The target is an S-adenosylmethionine-dependent methyltransferase.

Target sequence: MTVENPYFEEVAGGITVGANRDSWDDRAIEVLEQRMDLVQEYAWAIPNEEAIETIAEHAPVVEVGAGAGYWAWCVDQLGARIVATDPEPPRMDTYTDIITKTATEAIECAREIFVDGYTLFVCWPPYDDPMAADAVDAFEGDTLIYVGQGRCGCTADERLHRLLYEDWELTETVAIPTYLGFNDRLEVWSR

Starting minibinder: GIRLSREERRKKLRAFLLAMRRIYRSAKKIQRESGAVSQEFIDALNRFLKRKTIQYMRFLLKLA

Structure prediction before any mutation:
């Protein structure tokens, strides 16, 4: 079954998958110049087939900070049970239904809905913002999927990175497409 | 303070990226033609140029 992923298609040729990129060609520069428009239209991080399949394998999934819901929409196309939440979703033109809740509200509600447990998913949380760390602190489950950069990168705050390093175990990594200069990846953390 | 339109910021970013590319390609050319530049230096230079790119993008956003 083919997942529709217009974001990946639109940036094709201007992104690479994996940590080692040395391309400064015209297409990579063009795509990076358009990044602020592209992230506003789609998402901060670019999903690929492997990342979408990995998230689906851990269903049911609750995404906090989902924005327009682009990643959740891609995962939903595989038939996986995923719920997207955001405290300030776009008023119009979302990719899927977005439940208006803070991360901690979403976790509290999800606990009652998914009585057998669920995976928490956080995609590209803002730099030096406590939302992701607060979510993980409130989350009682054993599986977290984090898309973003590591401790010295541009996503999440120091507290999140410390929590993951000290209290969780990294069990999977998936290379995803990245813009020139970025090194995002998908990580599955367990405890 | 100074404010730049989205188009002005995009033009400045392009000029910056082309300059970074020129620096990278000059080092690669020296490596190919003389061997005077190690691959370890090329890799470090590339990481440095990418980091400067992210810093410049943040700087441009402050001028929005």
């Amino acid at each position: 079954m083919t997942v529709e992923n217009p974001y990946f298609e639109e940036v094709a040729g201007g992104i690479t998958v994996g940590a080692n990129r040395d391309s400064w060609d015209d297409r990579a520069i063009e795509v990076l110049e358009q990044r602020m428009d592209l992230v506003q239209e789609y998402a901060w991080a670019i999903p690929n087939e492997e990342a979408i399949e990995t998230i689906a394998e851990h269903a049911p999934v609750v995404e906090v900070g989902a924005g327009a819901g682009y990643w959740a929409w891609c995962v939903d196309q595989l038939g996986a049970r995923i719920v997207a939440t955001d405290p300030e979703p776009p008023r119009m033109d979302t990719y899927t239904d977005i439940i208006t809740k803070t991360a901690t509200e979403a976790i509290e509600c999800a606990r009652e809905i998914f009585v057998d447990g669920y995976t928490l998913f956080v995609c590209w949380p803002p730099y030096d913002d406590p939302m992701a760390a607060d979510a993980v602190d409130a989350f009682e489950g054993d599986t977290l999927i984090y898309v973003g950069q590591g401790r010295c990168g541009c996503t999440a705050d120091e507290r999140l990175h410390r929590l993951l390093y000290e209290d969780w175990e990294l069990t999977e990594t998936v290379a995803i497409p990245t813009y020139l200069g970025f090194n995002d990846r998908l990580e599955v953390w367990s405890r | 303070g100074i404010r730049l339109s989205r188009e002005e910021r995009r033009k400045k970013l392009r000029a910056f990226l082309l300059a970074m590319r020129r620096i990278y390609r000059s080092a690669k050319k020296i490596q190919r033609e003389s061997g005077a530049v190690s691959q370890e230096f090329i890799d470090a230079l590339n990481r440095f140029l990418k980091r400067k790119t992210i810093q410049y993008m943040r700087f441009l956003l402050k001028l929005a």

Every structure and effect described here is a model's prediction, and no binding was measured.

What happens with methionine in place of Arg6, proline in place of Arg10 and isoleucine in place of Leu17, all in the binder's first helix? Both arginines form salt bridges with target Asp37, while Leu17 rests against target Ile29 and Leu32.

Result: a large predicted loss, with no reliable binding pose. Both salt bridges become impossible, and proline probably disrupts the helix.

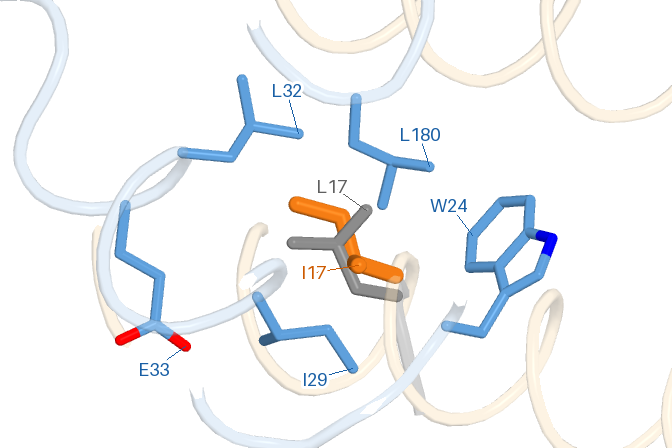
Isoleucine (orange) in place of Leu17 (gray), overlaid on the starting pose near target Ile29 and Leu32 (blue). Each close-up shows one of several predicted models, with close polar atoms joined by dashes; some don't hold up in repeat predictions, and the text doesn't count them.

How about glutamine in place of Arg25, in the first helix, and asparagine in place of Leu61, in the second? Arg25 grazes target Trp24 and Asp25, and Leu61 lies against target Met36.

Result: computed binding goes up, making this candidate the current lead. Gln25 has no lasting contact and Asn61 only brushes Met36, so the contacts leave the gain unexplained.

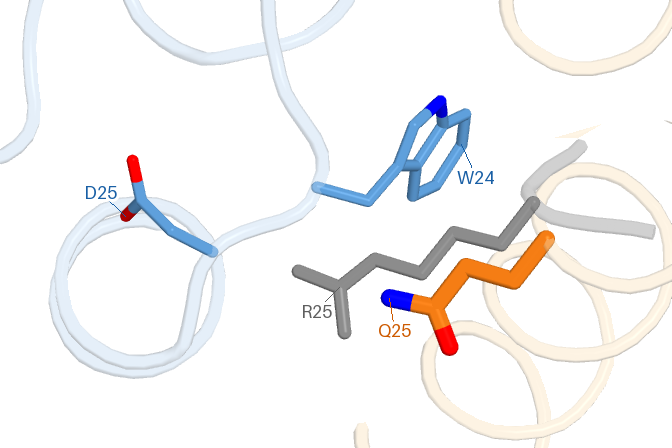
Glutamine in place of Arg25, near target Trp24 and Asp25.

What follows from lysine in place of Arg14, valine in place of Gln39 and aspartate in place of Leu49? First-helix Arg14 forms a salt bridge with target Glu33. In the second helix, Gln39 has no regular partner and Leu49 touches target Trp24.

Result: the candidate is far less likely to bind, by the model, and finds no convincing pose. Aspartate is probably a poor substitute for leucine against an aromatic ring, and lysine may not reproduce arginine's grip.

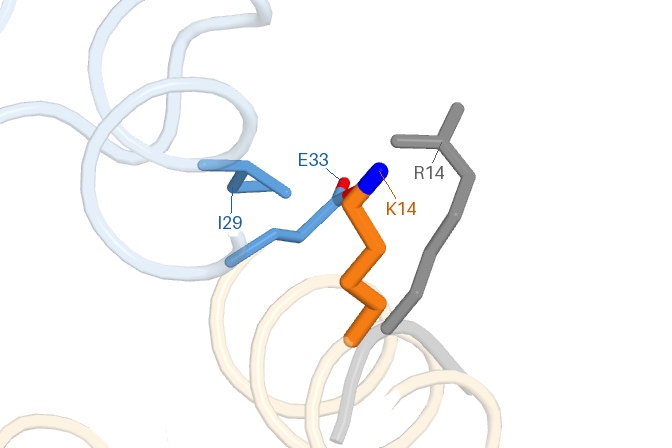
Lysine in place of Arg14, overlaid on the lead's pose near target Glu33.

What about leucine in place of Arg6, lysine in place of Arg10 and isoleucine in place of Met57? Both arginines pair with target Asp37, and Arg6 also hydrogen-bonds to target Gln40. Second-helix Met57 contacts target Leu32 and Phe182.

Result: the trio is predicted to improve binding and becomes the current lead. Lys10 keeps the salt bridge and adds a hydrogen bond to target Gln34, Ile57 retains methionine's partners, and Leu6 skims target Met36 and Asp37. Arg6's charge appears dispensable, though no single replacement can take the credit.

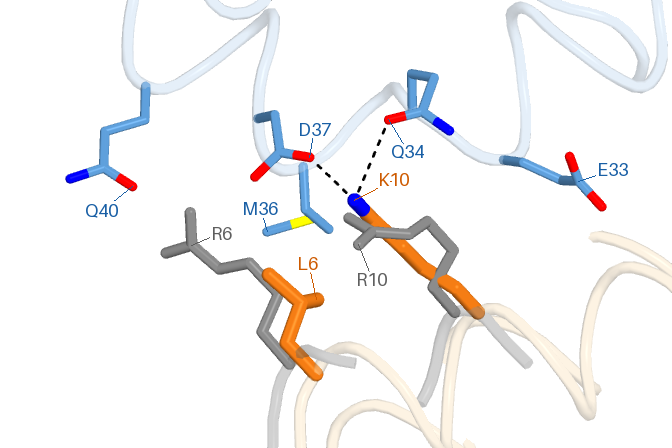
Leucine in place of Arg6 and lysine in place of Arg10, near target Gln34 and Asp37.

How does the binder fare with tyrosine in place of both Leu17 and Arg21, and glycine in place of Leu49? The leucines cover target Ile29, Leu32 and Trp24. First-helix Arg21 pairs with target Asp26 and hydrogen-bonds to Trp24's backbone.

Result: computed binding drops sharply, and no dependable pose emerges. Tyrosine cannot form Arg21's salt bridge, and glycine leaves no side chain to meet Trp24, both plausible costs.

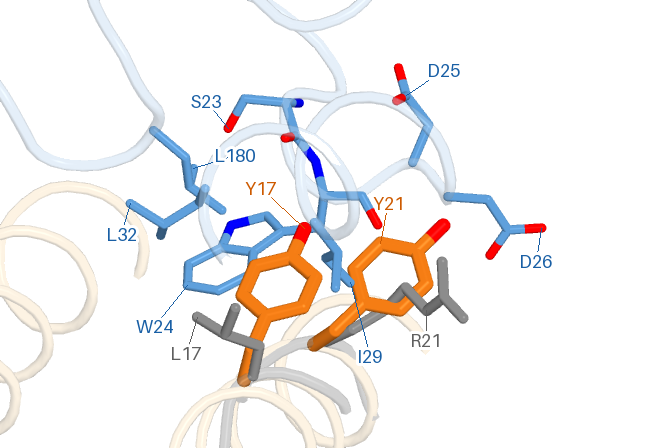
Tyrosines in place of Leu17 and Arg21, overlaid on the lead's pose near target Trp24, Asp26 and Ile29.

What comes of arginine in place of Lys28, isoleucine in place of Leu49 and methionine in place of Arg58? First-helix Lys28 has no regular partner, Leu49 meets target Trp24, and second-helix Arg58 grazes target Gly153 and Cys154.

Result: these replacements are predicted to be strongly deleterious. Yet Ile49 still meets Trp24, Met58 settles against target Tyr127 and Cys154, and Arg28 stays free. The contacts offer no clear reason for the loss.

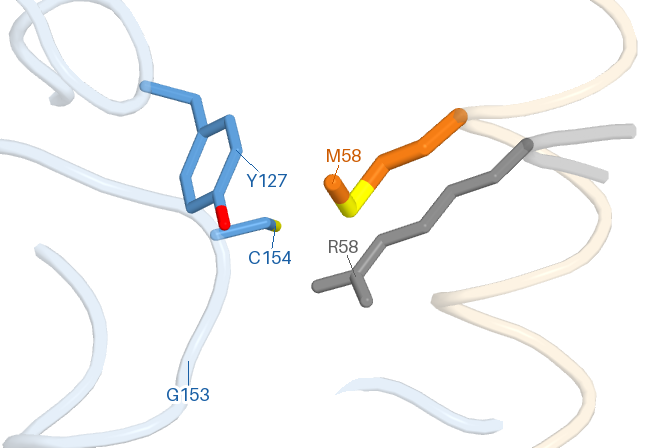
Methionine in place of Arg58, near target Tyr127 and Cys154.

What is the effect of methionine in place of both Leu17 and Lys28, with valine in place of Ile54? Leu17 touches target Ile29 and Leu32, Lys28 is free, and second-helix Ile54 contacts target Gly181 and Phe182.

Result: the set is predicted to be neutral, so the lead stands. Met17 additionally reaches target Trp24 and Glu33, Val54 keeps isoleucine's partners, and Met28 stays unengaged. Flexible methionine and smaller valine seem to preserve the nonpolar fit.

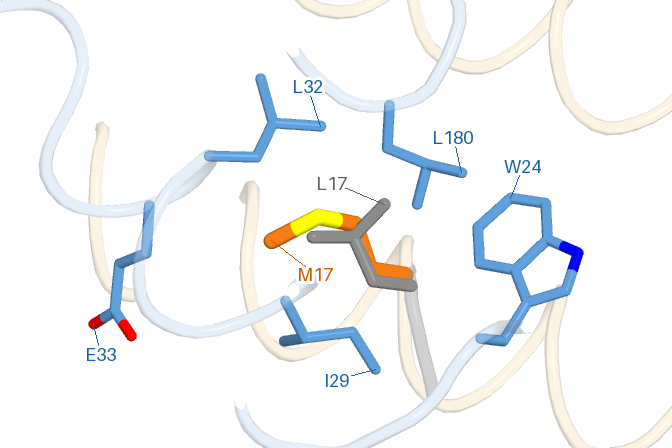
Methionine in place of Leu17, near target Trp24, Ile29, Leu32 and Glu33.

How does the first helix respond to methionine in place of Lys10, tyrosine in place of Leu17 and glutamate in place of Tyr24? Lys10 bonds to target Gln34 and Asp37, Leu17 sits on target Ile29 and Leu32, and Tyr24 leans on target Trp24.

Result: a large predicted loss, with the binder docked differently. Met10 now meets target Asn20, Trp24 and Gly181, Tyr17 moves to target Gly181 and Phe182, and Glu24 has no stable contact. Losing a salt bridge and aromatic packing may unseat the helix.

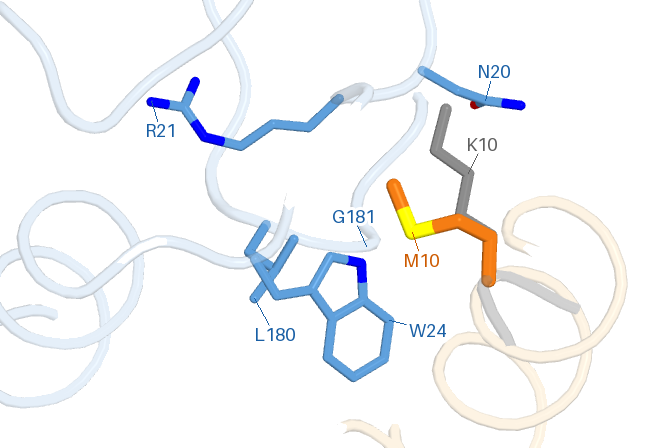
Methionine in place of Lys10 near target Asn20, Trp24 and Gly181, with the lead overlaid on the new pose.

What if arginine stands in place of both Lys10 and Lys50? Lys10 engages target Gln34 and Asp37, and second-helix Lys50 touches target Gly181.

Result: the pair is predicted to impair binding. Arg10 keeps the salt bridge, and Arg50 hydrogen-bonds to target Asn20 and the backbone of target Arg21 and Phe182. However, binder Leu13 loses target Leu32, and binder Arg21 loses target Ile29. The new polar bonds may not repay that lost packing.

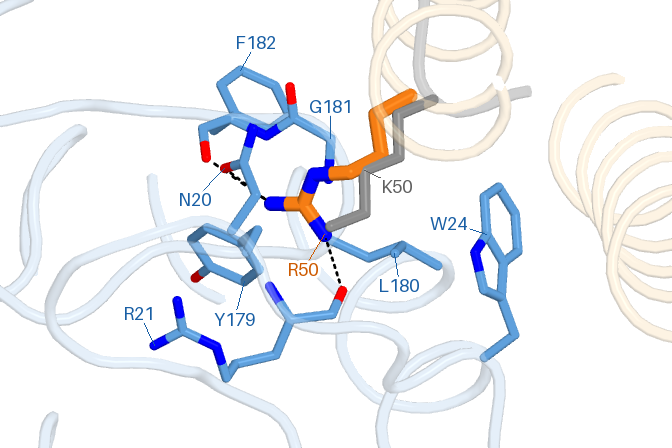
Arginine in place of Lys50, near target Asn20, Arg21 and Phe182.

What do methionine in place of Lys50, alanine in place of Thr53 and tyrosine in place of Phe59 do to the second helix? Lys50 touches target Gly181, Thr53 brushes target Trp24 and Leu32, and Phe59 has no regular partner.

Result: a predicted gain, and this candidate becomes the current lead. The pose shifts, with Met50 nestling against target Trp24, Leu32 and Phe182. Ala53 just skims Trp24, and Tyr59 stays free. A flexible nonpolar chain in that hydrophobic cluster is the likeliest explanation, although the three replacements are not tested separately.

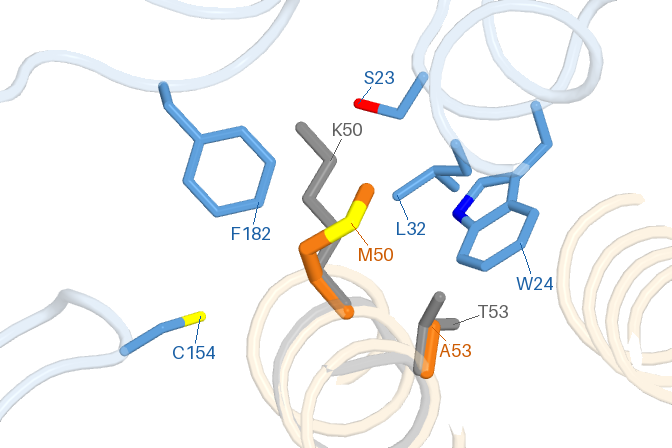
Methionine in place of Lys50 and alanine in place of Thr53 near target Trp24, Leu32 and Phe182, with the previous lead overlaid on the new pose.

Where do tyrosine in place of Leu13, valine in place of Met50 and valine in place of Asn61 take the design? First-helix Leu13 contacts target Glu33 and Met36, and Met50 occupies the hydrophobic cluster. Asn61 now hydrogen-bonds to target Gln40 and Met36's backbone.

Result: computed binding falls steeply, leaving no credible pose. Valine may be too short at position 50, and its side chain cannot form asparagine's hydrogen bonds at 61.

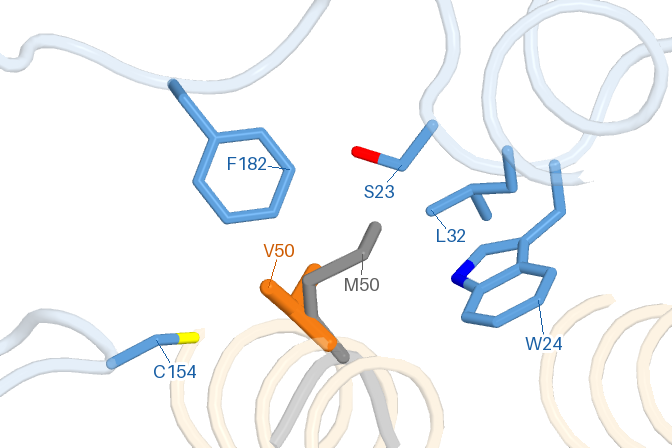
Valine in place of Met50, overlaid on the lead's pose near target Trp24, Leu32 and Phe182.

What about alanine in place of Leu13, aspartate in place of Leu17 and methionine in place of Leu49? Leu13 meets target Glu33 and Met36, Leu17 target Trp24, Ile29 and Leu32, and Leu49 also Trp24.

Result: the model finds binding far less likely and the pose uncertain. Alanine offers less packing surface, and aspartate would bury a charge among hydrophobic residues, which is probably costly.

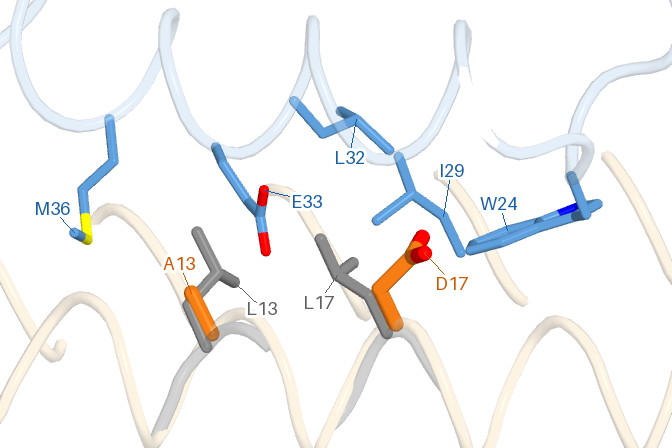
Alanine in place of Leu13 and aspartate in place of Leu17, overlaid on the lead's pose near target Ile29, Leu32 and Met36.

What happens with methionine in place of Arg9 and lysine in place of Arg14? In the first helix, Arg9 lies along target Met36 and Arg14 pairs with target Glu33.

Result: the pair is predicted to impair binding severely, with no trustworthy pose. Both candidates carrying Lys14 fare this way, suggesting that charge alone is insufficient there. Arginine's longer reach and broader hydrogen bonding may matter.

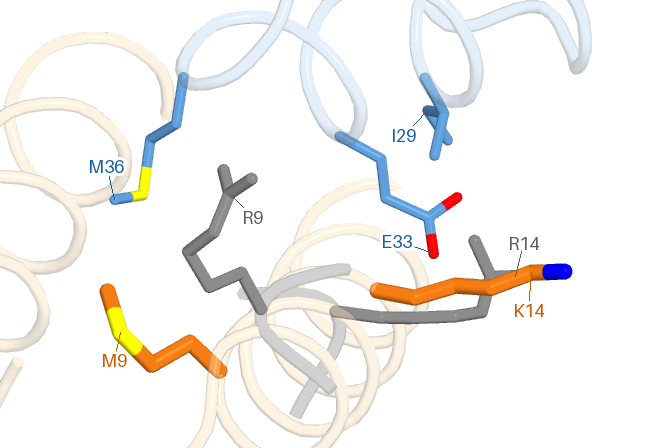
Methionine in place of Arg9 and lysine in place of Arg14, near target Glu33 and Met36.

How does the second helix take glutamate in place of Asp43 and aspartate in place of both Asn46 and Arg47? Asp43 is unengaged, Asn46 hydrogen-bonds to target Ser23 and Trp24, and Arg47 touches target Cys152.

Result: a large predicted loss, without a well-defined pose. The added negative charge may be repelled by nearby target Asp22 and Asp25, and aspartate lacks asparagine's hydrogen-bond donor.

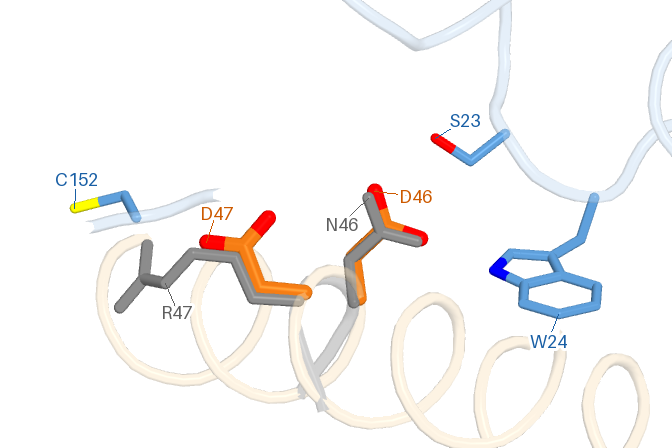
Aspartates in place of Asn46 and Arg47, overlaid on the lead's pose near target Ser23, Trp24 and Cys152.

What follows from tyrosine in place of Arg14, phenylalanine in place of Leu18 and proline in place of Ile54? Arg14 pairs with target Glu33, and first-helix Leu18 grazes target Ile29. Ile54 now sits among target Trp44, Trp124, Cys154 and Phe182.

Result: the combination is predicted to be highly deleterious, and the model cannot place it reliably. The salt bridge is forfeited, and proline probably distorts the helix at an aromatic pocket.

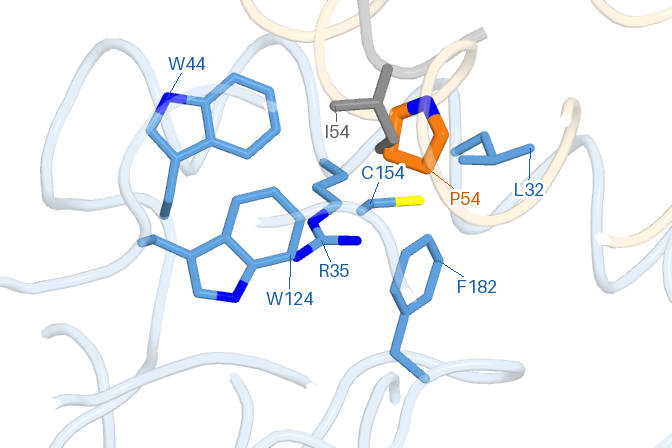
Proline in place of Ile54, overlaid on the lead's pose near target Trp44, Trp124 and Phe182.

What is the effect of valine in place of Leu18, histidine in place of Arg47 and tyrosine in place of Arg51? Leu18 brushes target Ile29 and Arg47 touches target Cys152. Second-helix Arg51 hydrogen-bonds to target Tyr127 and the backbone of target Arg151, Cys152 and Gly153.

Result: computed binding goes down sharply, with no settled pose. Tyrosine's lone hydroxyl probably cannot replace arginine's network of hydrogen bonds.

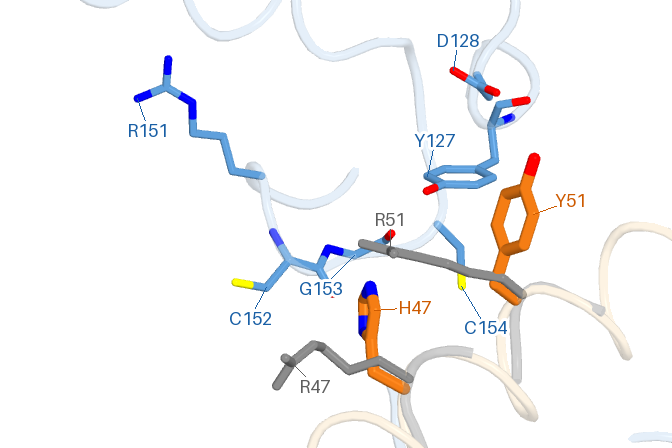
Histidine in place of Arg47 and tyrosine in place of Arg51, overlaid on the lead's pose near target Tyr127 and Cys152.

The best design overall carries Leu6, Lys10, Gln25, Met50, Ala53, Ile57, Tyr59 and Asn61. It has a confidently modelled interface and is predicted to bind far better than the starting minibinder.

Final sequence: GIRLSLEERKKKLRAFLLAMRRIYQSAKKIQRESGAVSQEFIDALNRFLMRKAIQYIRYLNKLA

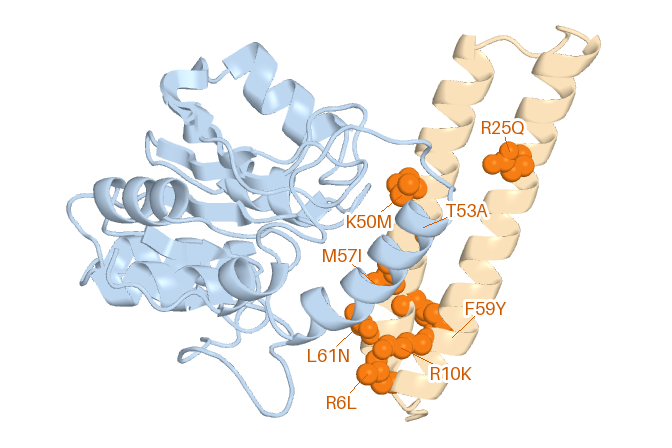
The final complex, with the target pale blue, the binder pale orange and the replaced side chains as orange spheres.

The predictions favor a nonpolar core over target Trp24, Ile29, Leu32 and Phe182, supplied by leucine or methionine at binder position 17, leucine at 49 and methionine at 50. Binder Ile54 reaches the aromatic pocket by target Trp44 and Trp124, while Leu13 and Ile57 cover target Met36.

Around that core, they favor binder Arg14 and Arg21 opposite target Glu33 and Asp26, Arg51 by target Tyr127 and the loop around Cys152, and asparagines at 46 and 61 for hydrogen bonding. They disfavor helical prolines, acidic side chains near target Trp24, tyrosine at 17 and the loss of those arginines. Because replacements always come in groups, each preference remains an inference.